Recognition of a GPW/gp25 family protein by an antibody Fv

A lone arginine stood out among the acidic and hydrophobic residues of this site, a surface of helix and strand on a GPW/gp25 family protein from Kordiimonadales. All structures and binding effects described here were computational predictions, not experimental measurements.

Target sequence: MVTLEEDIVQSLIILLGTTPGERPMRPDYGCDLHRYLFEELDDSLCRYLRNLIQIAINRYEPRIDLNSVEYRADTAIGLIEFDIVYSVRTTSKVGNIVYPLYLEGGQPA

Starting Fv: VH: QVQLVESGGNVVQPGRSLRLSCTASGFTLSLFAMHWVRQAPDKGLEWVAIILPIGDRTFYADSVKGRFTISRDNSKDTLYLQMNSLRAEDTAVYYCAKNKTYLSPSGDMDVWGQGTTVTVSS VL: DIQMTQSPSTLSASVGDRVTITCRASQSIGSYFAWYQQKPGKAPKLLIYKASTLHSGVPSRFSGSGSGTEFTLTISGLQPDDFATYYCQQSSSTITFGQGTKVEIK

The two are predicted to dock like this:
Amino acid sequence: MVTLEEDIVQSLIILLGTTPGERPMRPDYGCDLHRYLFEELDDSLCRYLRNLIQIAINRYEPRIDLNSVEYRADTAIGLIEFDIVYSVRTTSKVGNIVYPLYLEGGQPA
Amino acid sequence: QVQLVESGGNVVQPGRSLRLSCTASGFTLSLFAMHWVRQAPDKGLEWVAIILPIGDRTFYADSVKGRFTISRDNSKDTLYLQMNSLRAEDTAVYYCAKNKTYLSPSGDMDVWGQGTTVTVSS
Amino acid sequence: DIQMTQSPSTLSASVGDRVTITCRASQSIGSYFAWYQQKPGKAPKLLIYKASTLHSGVPSRFSGSGSGTEFTLTISGLQPDDFATYYCQQSSSTITFGQGTKVEIK
């Protein structure tokens, strides 16, 4: 059984995990995060990816109002965490996910 | 409603293996990072391992790396810890724990099981 | 690895006292910090996350403060239920617990 909150979280996972062009009926659906998996982890990349996330959510998850997307990088494991805070329009309740993106490129030995 | 129950703890000799299980109820296991944390007798808490919801990436404390494997079966809402090459210093109560925040790769463990006891002695 | 050092290790207090426990990180961890309470024979309970946010169901006599490298748990008006061991925890890079602070009856 899936609650509204869990359904929104699952929708965000699908949205952020889908590369644009993967869905023939919705070719612009998704967020192009995986294009950058082999890039060097730095603050400029983090800010760029944050912007992609904001655009994708605002465009494709209409059940929420996006409040913030903040990020933190963990260079030891090649991880960017996106702390996404939103309000559910129908309930006014605050929701929160922390979406992890693992980079494979540019990692120290 | 939200509950974790560990099982599989036992008394074993050094060098042997055990598999711990943690059964989840009242929440969707696949949406949360899950942890194992242990506590040796009269000692503090030691984080052991994490498994993440996206991509099922895993990370381990240095003390168990290469010997322990965290895994899960989301269809059974069950988390596992496979413990190989057990040593006396692995003797502890083992807890499974759920991250509070959806998808979060680290942090705030808001639901814990009751623990299961592993004793490694000759 | 980020080390978490709690002080004091043991604290004797009376019901009604104001109790302060500190925790120091070996490097800055922002607000990726939590406090836990543990009673003998039981699992830990989350008290405070993000350094200062009270977890649901936790009495308001508990409060947390700090960021960066220094963090404080305060219990105002200590109750009999509060005699326990308290652990701090960082989650900025992997996960590390402090060694614990035992709060005992004076």

Residues are numbered sequentially along each chain, rather than by an antibody convention. Each design was made from, and compared with, the best one so far, called the parent.

For heavy-chain S104V with light-chain S92Y, the model indicated greatly impaired binding. The CDR-H3 serine had rested against target V98, while the light-chain serine only grazed target R72 and D74. The variant could not be placed reliably on the target, so the loss could not be traced to either enlarged side chain.

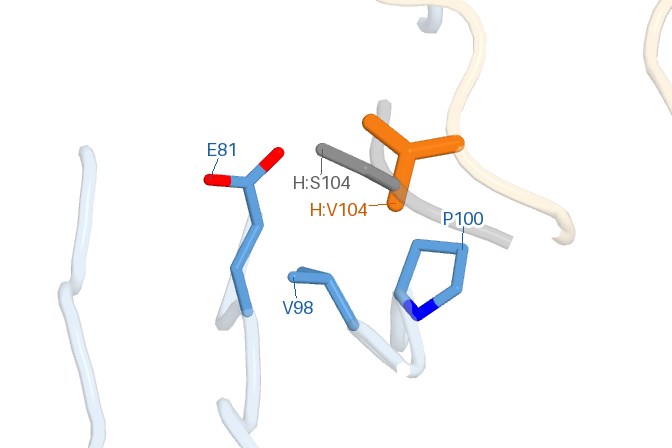
Heavy-chain S104V near target E81, V98 and P100, with the old side chain gray, the new one orange and target residues blue. The close-ups each come from a single predicted structure, whose polar contacts are dashed; the text counts only contacts that most of the models share.

Heavy-chain G55N/T101I with light-chain Y32D left predicted binding about unchanged. The asparagine added a contact with target Y102, and the isoleucine lay against target N96 and I97, as threonine had. The aspartate exchanged the tyrosine's packing and hydrogen bond with target R72 for a salt bridge. The starting Fv remained the parent.

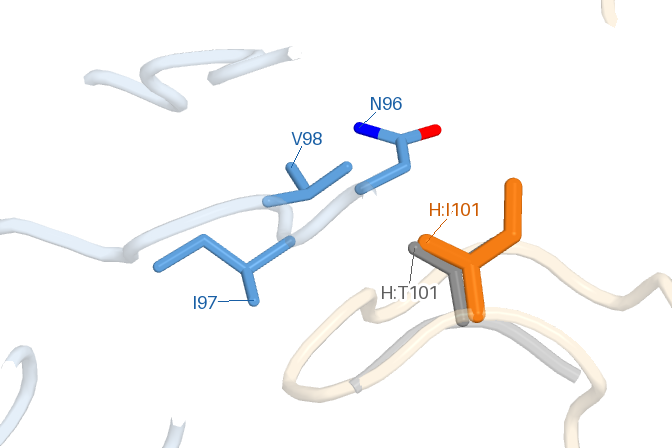
Heavy-chain T101I beside target N96, I97 and V98.

Predicted binding by the light-chain Y32N/K50R variant trailed that of the parent. Asparagine kept a hydrogen bond to target R72 but lacked the ring's packing. Arginine formed a salt bridge to target D83, which lysine had scarcely reached, yet this added ion pair did not make the combination favorable.

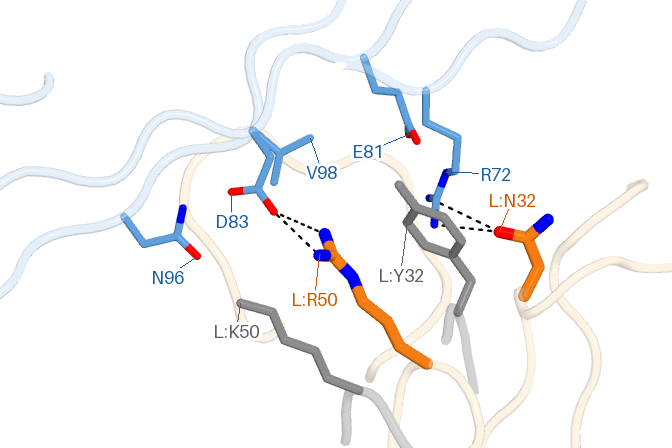
Light-chain Y32N/K50R with target R72, E81 and D83.

With heavy-chain G55N/T101I alone, computed binding improved, and this design became the parent. Asparagine again reached target Y102, where glycine had made no lasting contact. Isoleucine kept threonine's partners, target N96 and I97, and plausibly offered the latter a better hydrophobic match. Neither could be credited separately, but the comparison suggested that light-chain Y32D had earlier canceled their joint gain.

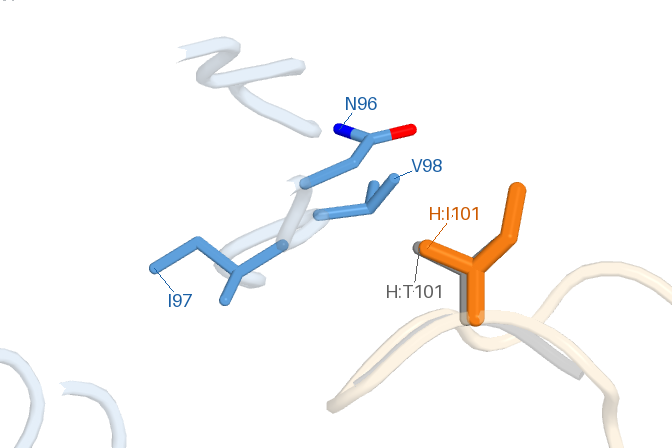
Heavy-chain T101I against target N96, I97 and V98.

The modelled interaction with the heavy-chain I101L/S104R variant suffered severely. Leucine lost the packing against target I97 and only brushed N96 and V98, suggesting that side-chain branching mattered as well as hydrophobicity. Arginine still lay against target V98 but found no salt bridge to offset its bulk and charge. A new contact between heavy-chain P105 and target P100 did not compensate.

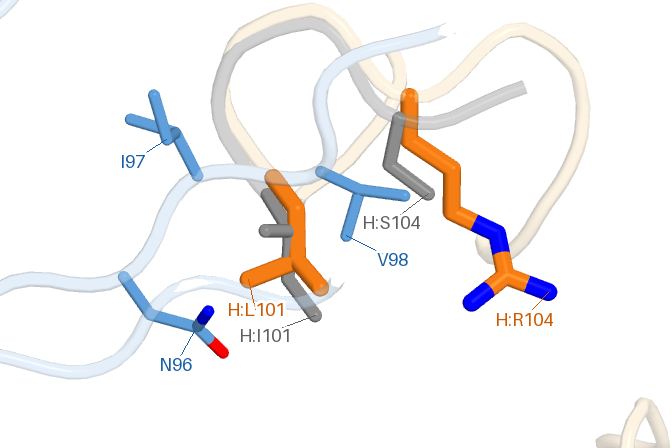
Heavy-chain I101L/S104R along target N96, I97 and V98.

The prediction for heavy-chain T28H/S104I with light-chain Y32E was much poorer binding. In the parent, the threonine hydrogen-bonded to target E6 through both side chain and backbone, the serine met target V98, and the tyrosine held target R72. With three contact points disturbed together, no dependable bound arrangement emerged, and the cause stayed uncertain.

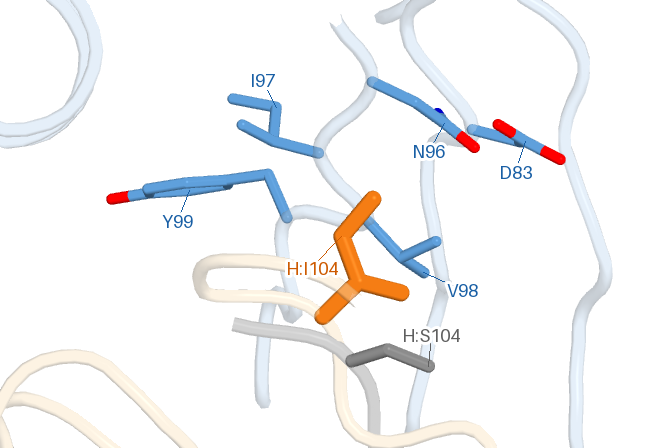
Heavy-chain S104I, laid onto the parent's pose, near target N96, I97, V98 and Y99.

Heavy-chain Y102V with light-chain Y32W was judged to weaken predicted binding sharply. The heavy-chain tyrosine had spanned target E5, E6, V9 and I97, while its backbone hydrogen-bonded to that of V98. Valine was probably too short to bridge helix and strand in this way, although the tryptophan replacing a partner of target R72 could also have contributed. The variant's position on the target was unresolved.

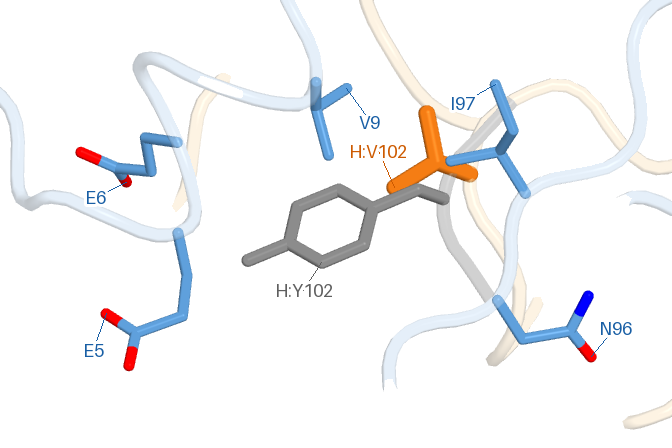
Heavy-chain Y102V near target E5, E6, V9 and I97.

Expected binding by heavy-chain P105R with light-chain S91Y/S92Y surpassed that of the parent, and all three were carried forward. Proline had simply leaned on target E81. Arginine formed salt bridges to both D74 and E81 and laid its chain along I77 and L79, a likely source of gain despite the nearby positive charge of target R72. Light-chain Y91 only skimmed R72, as serine had, while Y92 made a backbone hydrogen bond to it. Heavy-chain R57 gained a hydrogen bond to the target I77 backbone, whereas light-chain Y32 and K50 lost their polar links to target R72 and D83, respectively.

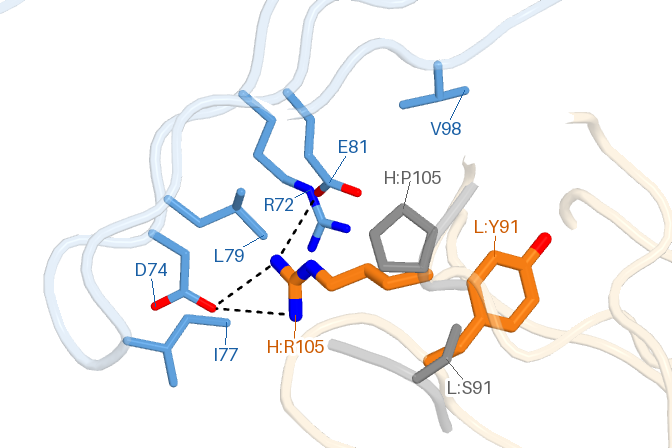
Heavy-chain P105R and light-chain S91Y among target R72, D74, I77, L79 and E81.

With heavy-chain L31Y/S104Y, computed binding deteriorated greatly. Leucine had covered target E6, V9 and Q10; its replacement hydrogen-bonded to Q10 and reached I13 but left E6 and V9. The other tyrosine touched target E81 as well as V98. Heavy-chain T28 lost its backbone hydrogen bond to target E6, and heavy-chain I54 its contact with I13, suggesting that the larger rings shifted the fit against the helix.

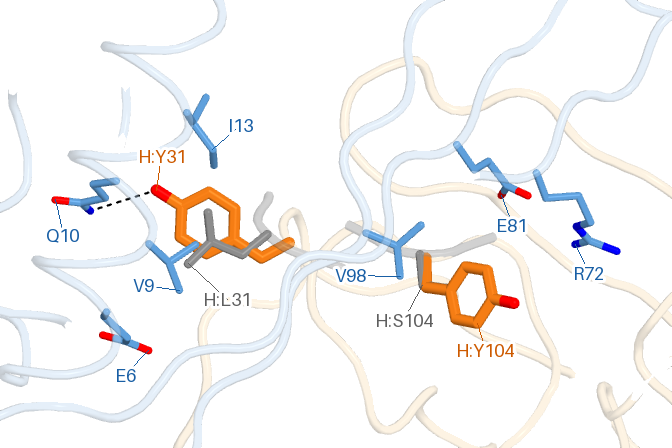
Heavy-chain L31Y/S104Y with target E6, V9, Q10, I13, E81 and V98.

The predicted interaction suffered heavily with heavy-chain L52V/I54N and light-chain K50H. Polar asparagine gave up most of isoleucine's hold on target I13, Y99 and P100, probably the chief cost. Valine hardly reached target Y102, against which leucine had packed, and heavy-chain N55 lost that ring too. Histidine dropped the lysine's marginal contact with target N96.

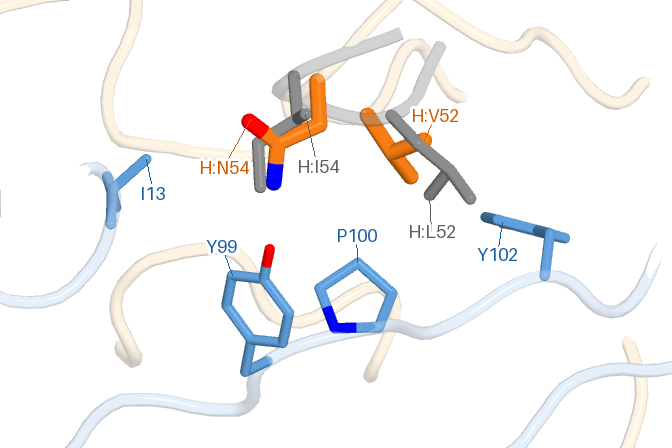
Heavy-chain L52V/I54N near target I13, Y99, P100 and Y102.

Modelling of heavy-chain F59Y with light-chain K50A/Y91F indicated impaired binding. The added hydroxyl at heavy-chain position 59 accompanied looser packing on target I77, whose backbone also lost its hydrogen bond from heavy-chain R57. The light-chain positions had little target contact before or after, so the loosening around I77 was a possible, though unproven, explanation.

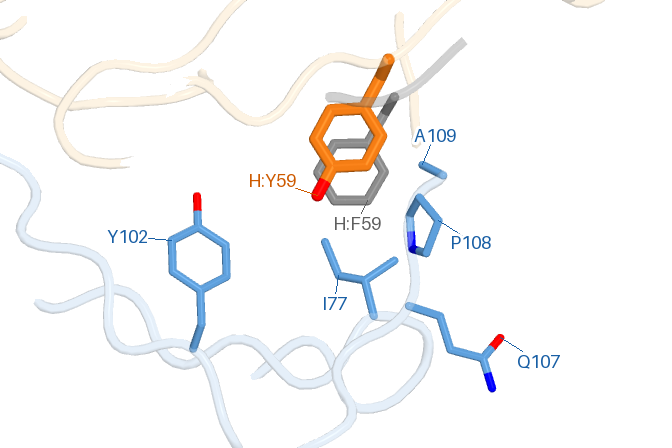
Heavy-chain F59Y beside target I77 and Y102.

Heavy-chain L29I/L52T with light-chain Y32D was predicted to improve binding and became the parent. Position 29 stayed clear of the target, threonine surrendered leucine's contact with target Y102, and heavy-chain R57 and F59 let go of target I77. Aspartate, however, replaced tyrosine's packing on target R72 with a salt bridge, and heavy-chain R105 no longer crowded that like charge. The aspartate may have been more useful now than earlier because a second arginine lay nearby and the tyrosine had already lost its hydrogen bond.

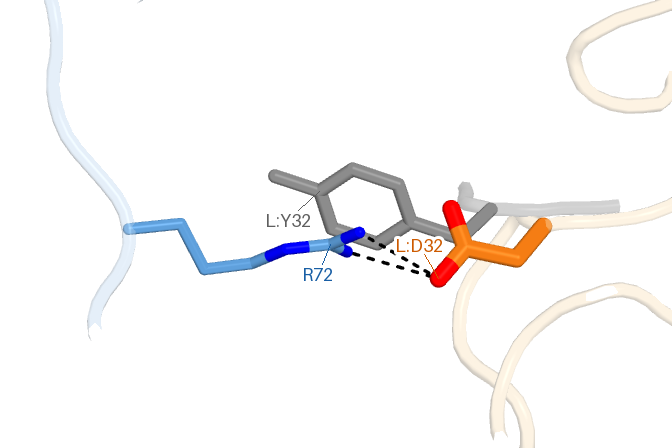
Light-chain Y32D facing target R72.

Modelled binding by heavy-chain N55E/R105Y with light-chain D32S fell far behind the parent's. The tyrosine packed on target I77 and L79 and made a backbone hydrogen bond to E81, but could not reproduce arginine's salt bridges to D74 and E81. Serine abandoned target R72, and glutamate retained little of asparagine's contact with target Y102. Stripping away the complementary charges probably explained much of the loss.

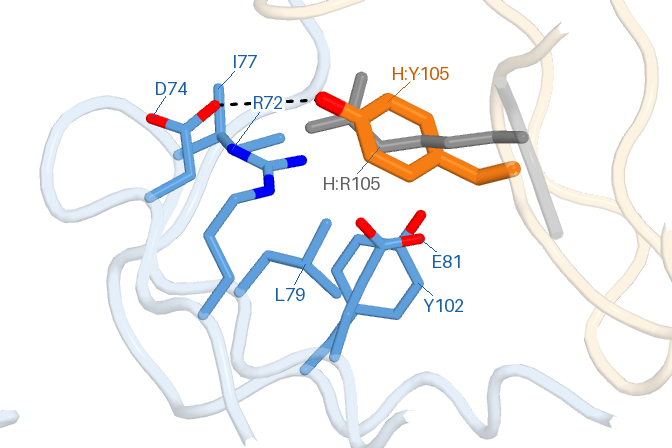
Heavy-chain R105Y among target R72, D74, I77, L79 and E81.

With heavy-chain F32Y/P53A, computed binding held roughly steady, and the parent was kept. Neither position maintained contact with the target before or after replacement, consistent with the small effect.

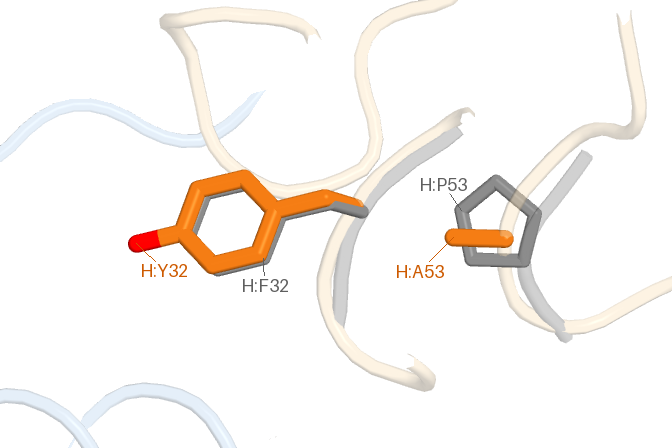
Heavy-chain F32Y/P53A, with no target residue close enough to be drawn.

The predicted interaction benefited from heavy-chain P53A/N99G with light-chain Y92R, and these were retained. None of the old residues had touched the target consistently, nor did the alanine or glycine, and the arginine only brought a like charge near target R72. The contacts did not explain the gain; a change in loop shape was one possibility.

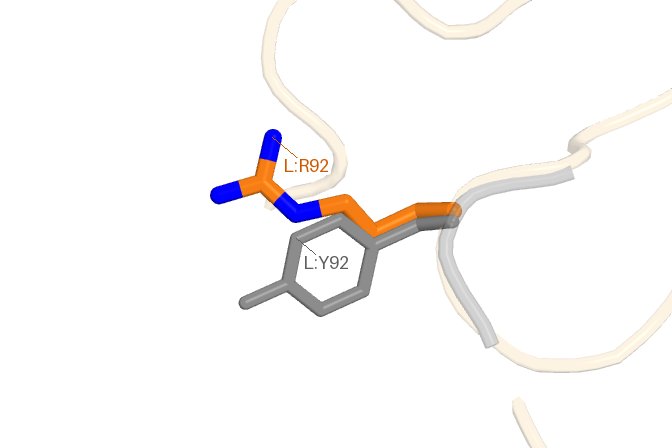
Light-chain Y92R, with no target residue near enough to be shown.

This design was the best overall, with a confidently modelled interface and far better predicted binding than the start. It carried heavy-chain L29I/L52T/P53A/G55N/N99G/T101I/P105R and light-chain Y32D/S91Y/S92R.

Final Fv: VH: QVQLVESGGNVVQPGRSLRLSCTASGFTISLFAMHWVRQAPDKGLEWVAIITAINDRTFYADSVKGRFTISRDNSKDTLYLQMNSLRAEDTAVYYCAKGKIYLSRSGDMDVWGQGTTVTVSS VL: DIQMTQSPSTLSASVGDRVTITCRASQSIGSDFAWYQQKPGKAPKLLIYKASTLHSGVPSRFSGSGSGTEFTLTISGLQPDDFATYYCQQYRSTITFGQGTKVEIK

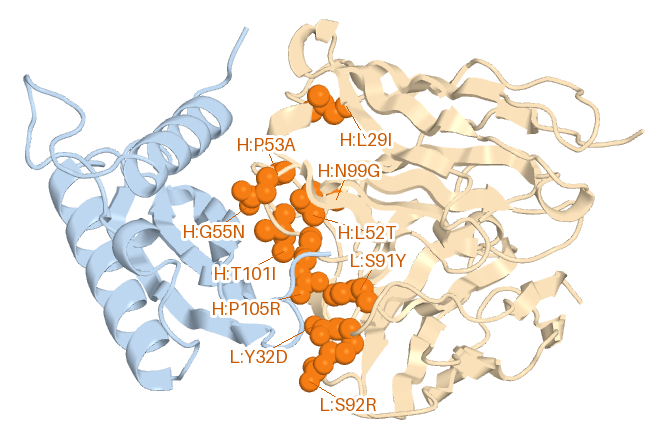
The final complex, with the target pale blue, the binder pale orange and side chains differing from the start as orange spheres.

The predictions favored a largely hydrophobic heavy-chain surface spanning the target's helix and strand: I101 against target I97, Y102 across V9 and I97 with its backbone bonded to V98, L103 and I54 around I13 and Y99, and L31 on the helix. Heavy-chain T28 supplied hydrogen bonds to target E6, and heavy-chain N55 and R57 met target Y102. Beside this surface, the favored charges were heavy-chain R105 for target D74 and E81 and, in its company, light-chain D32 for target R72.

The predictions also favored a small serine at heavy-chain position 104, since every design enlarging it fared far worse, although always alongside other replacements. With the same caveat, they argued against shrinking heavy-chain Y102, making heavy-chain I54 polar, or removing the charges that matched the target's acidic pair and lone arginine.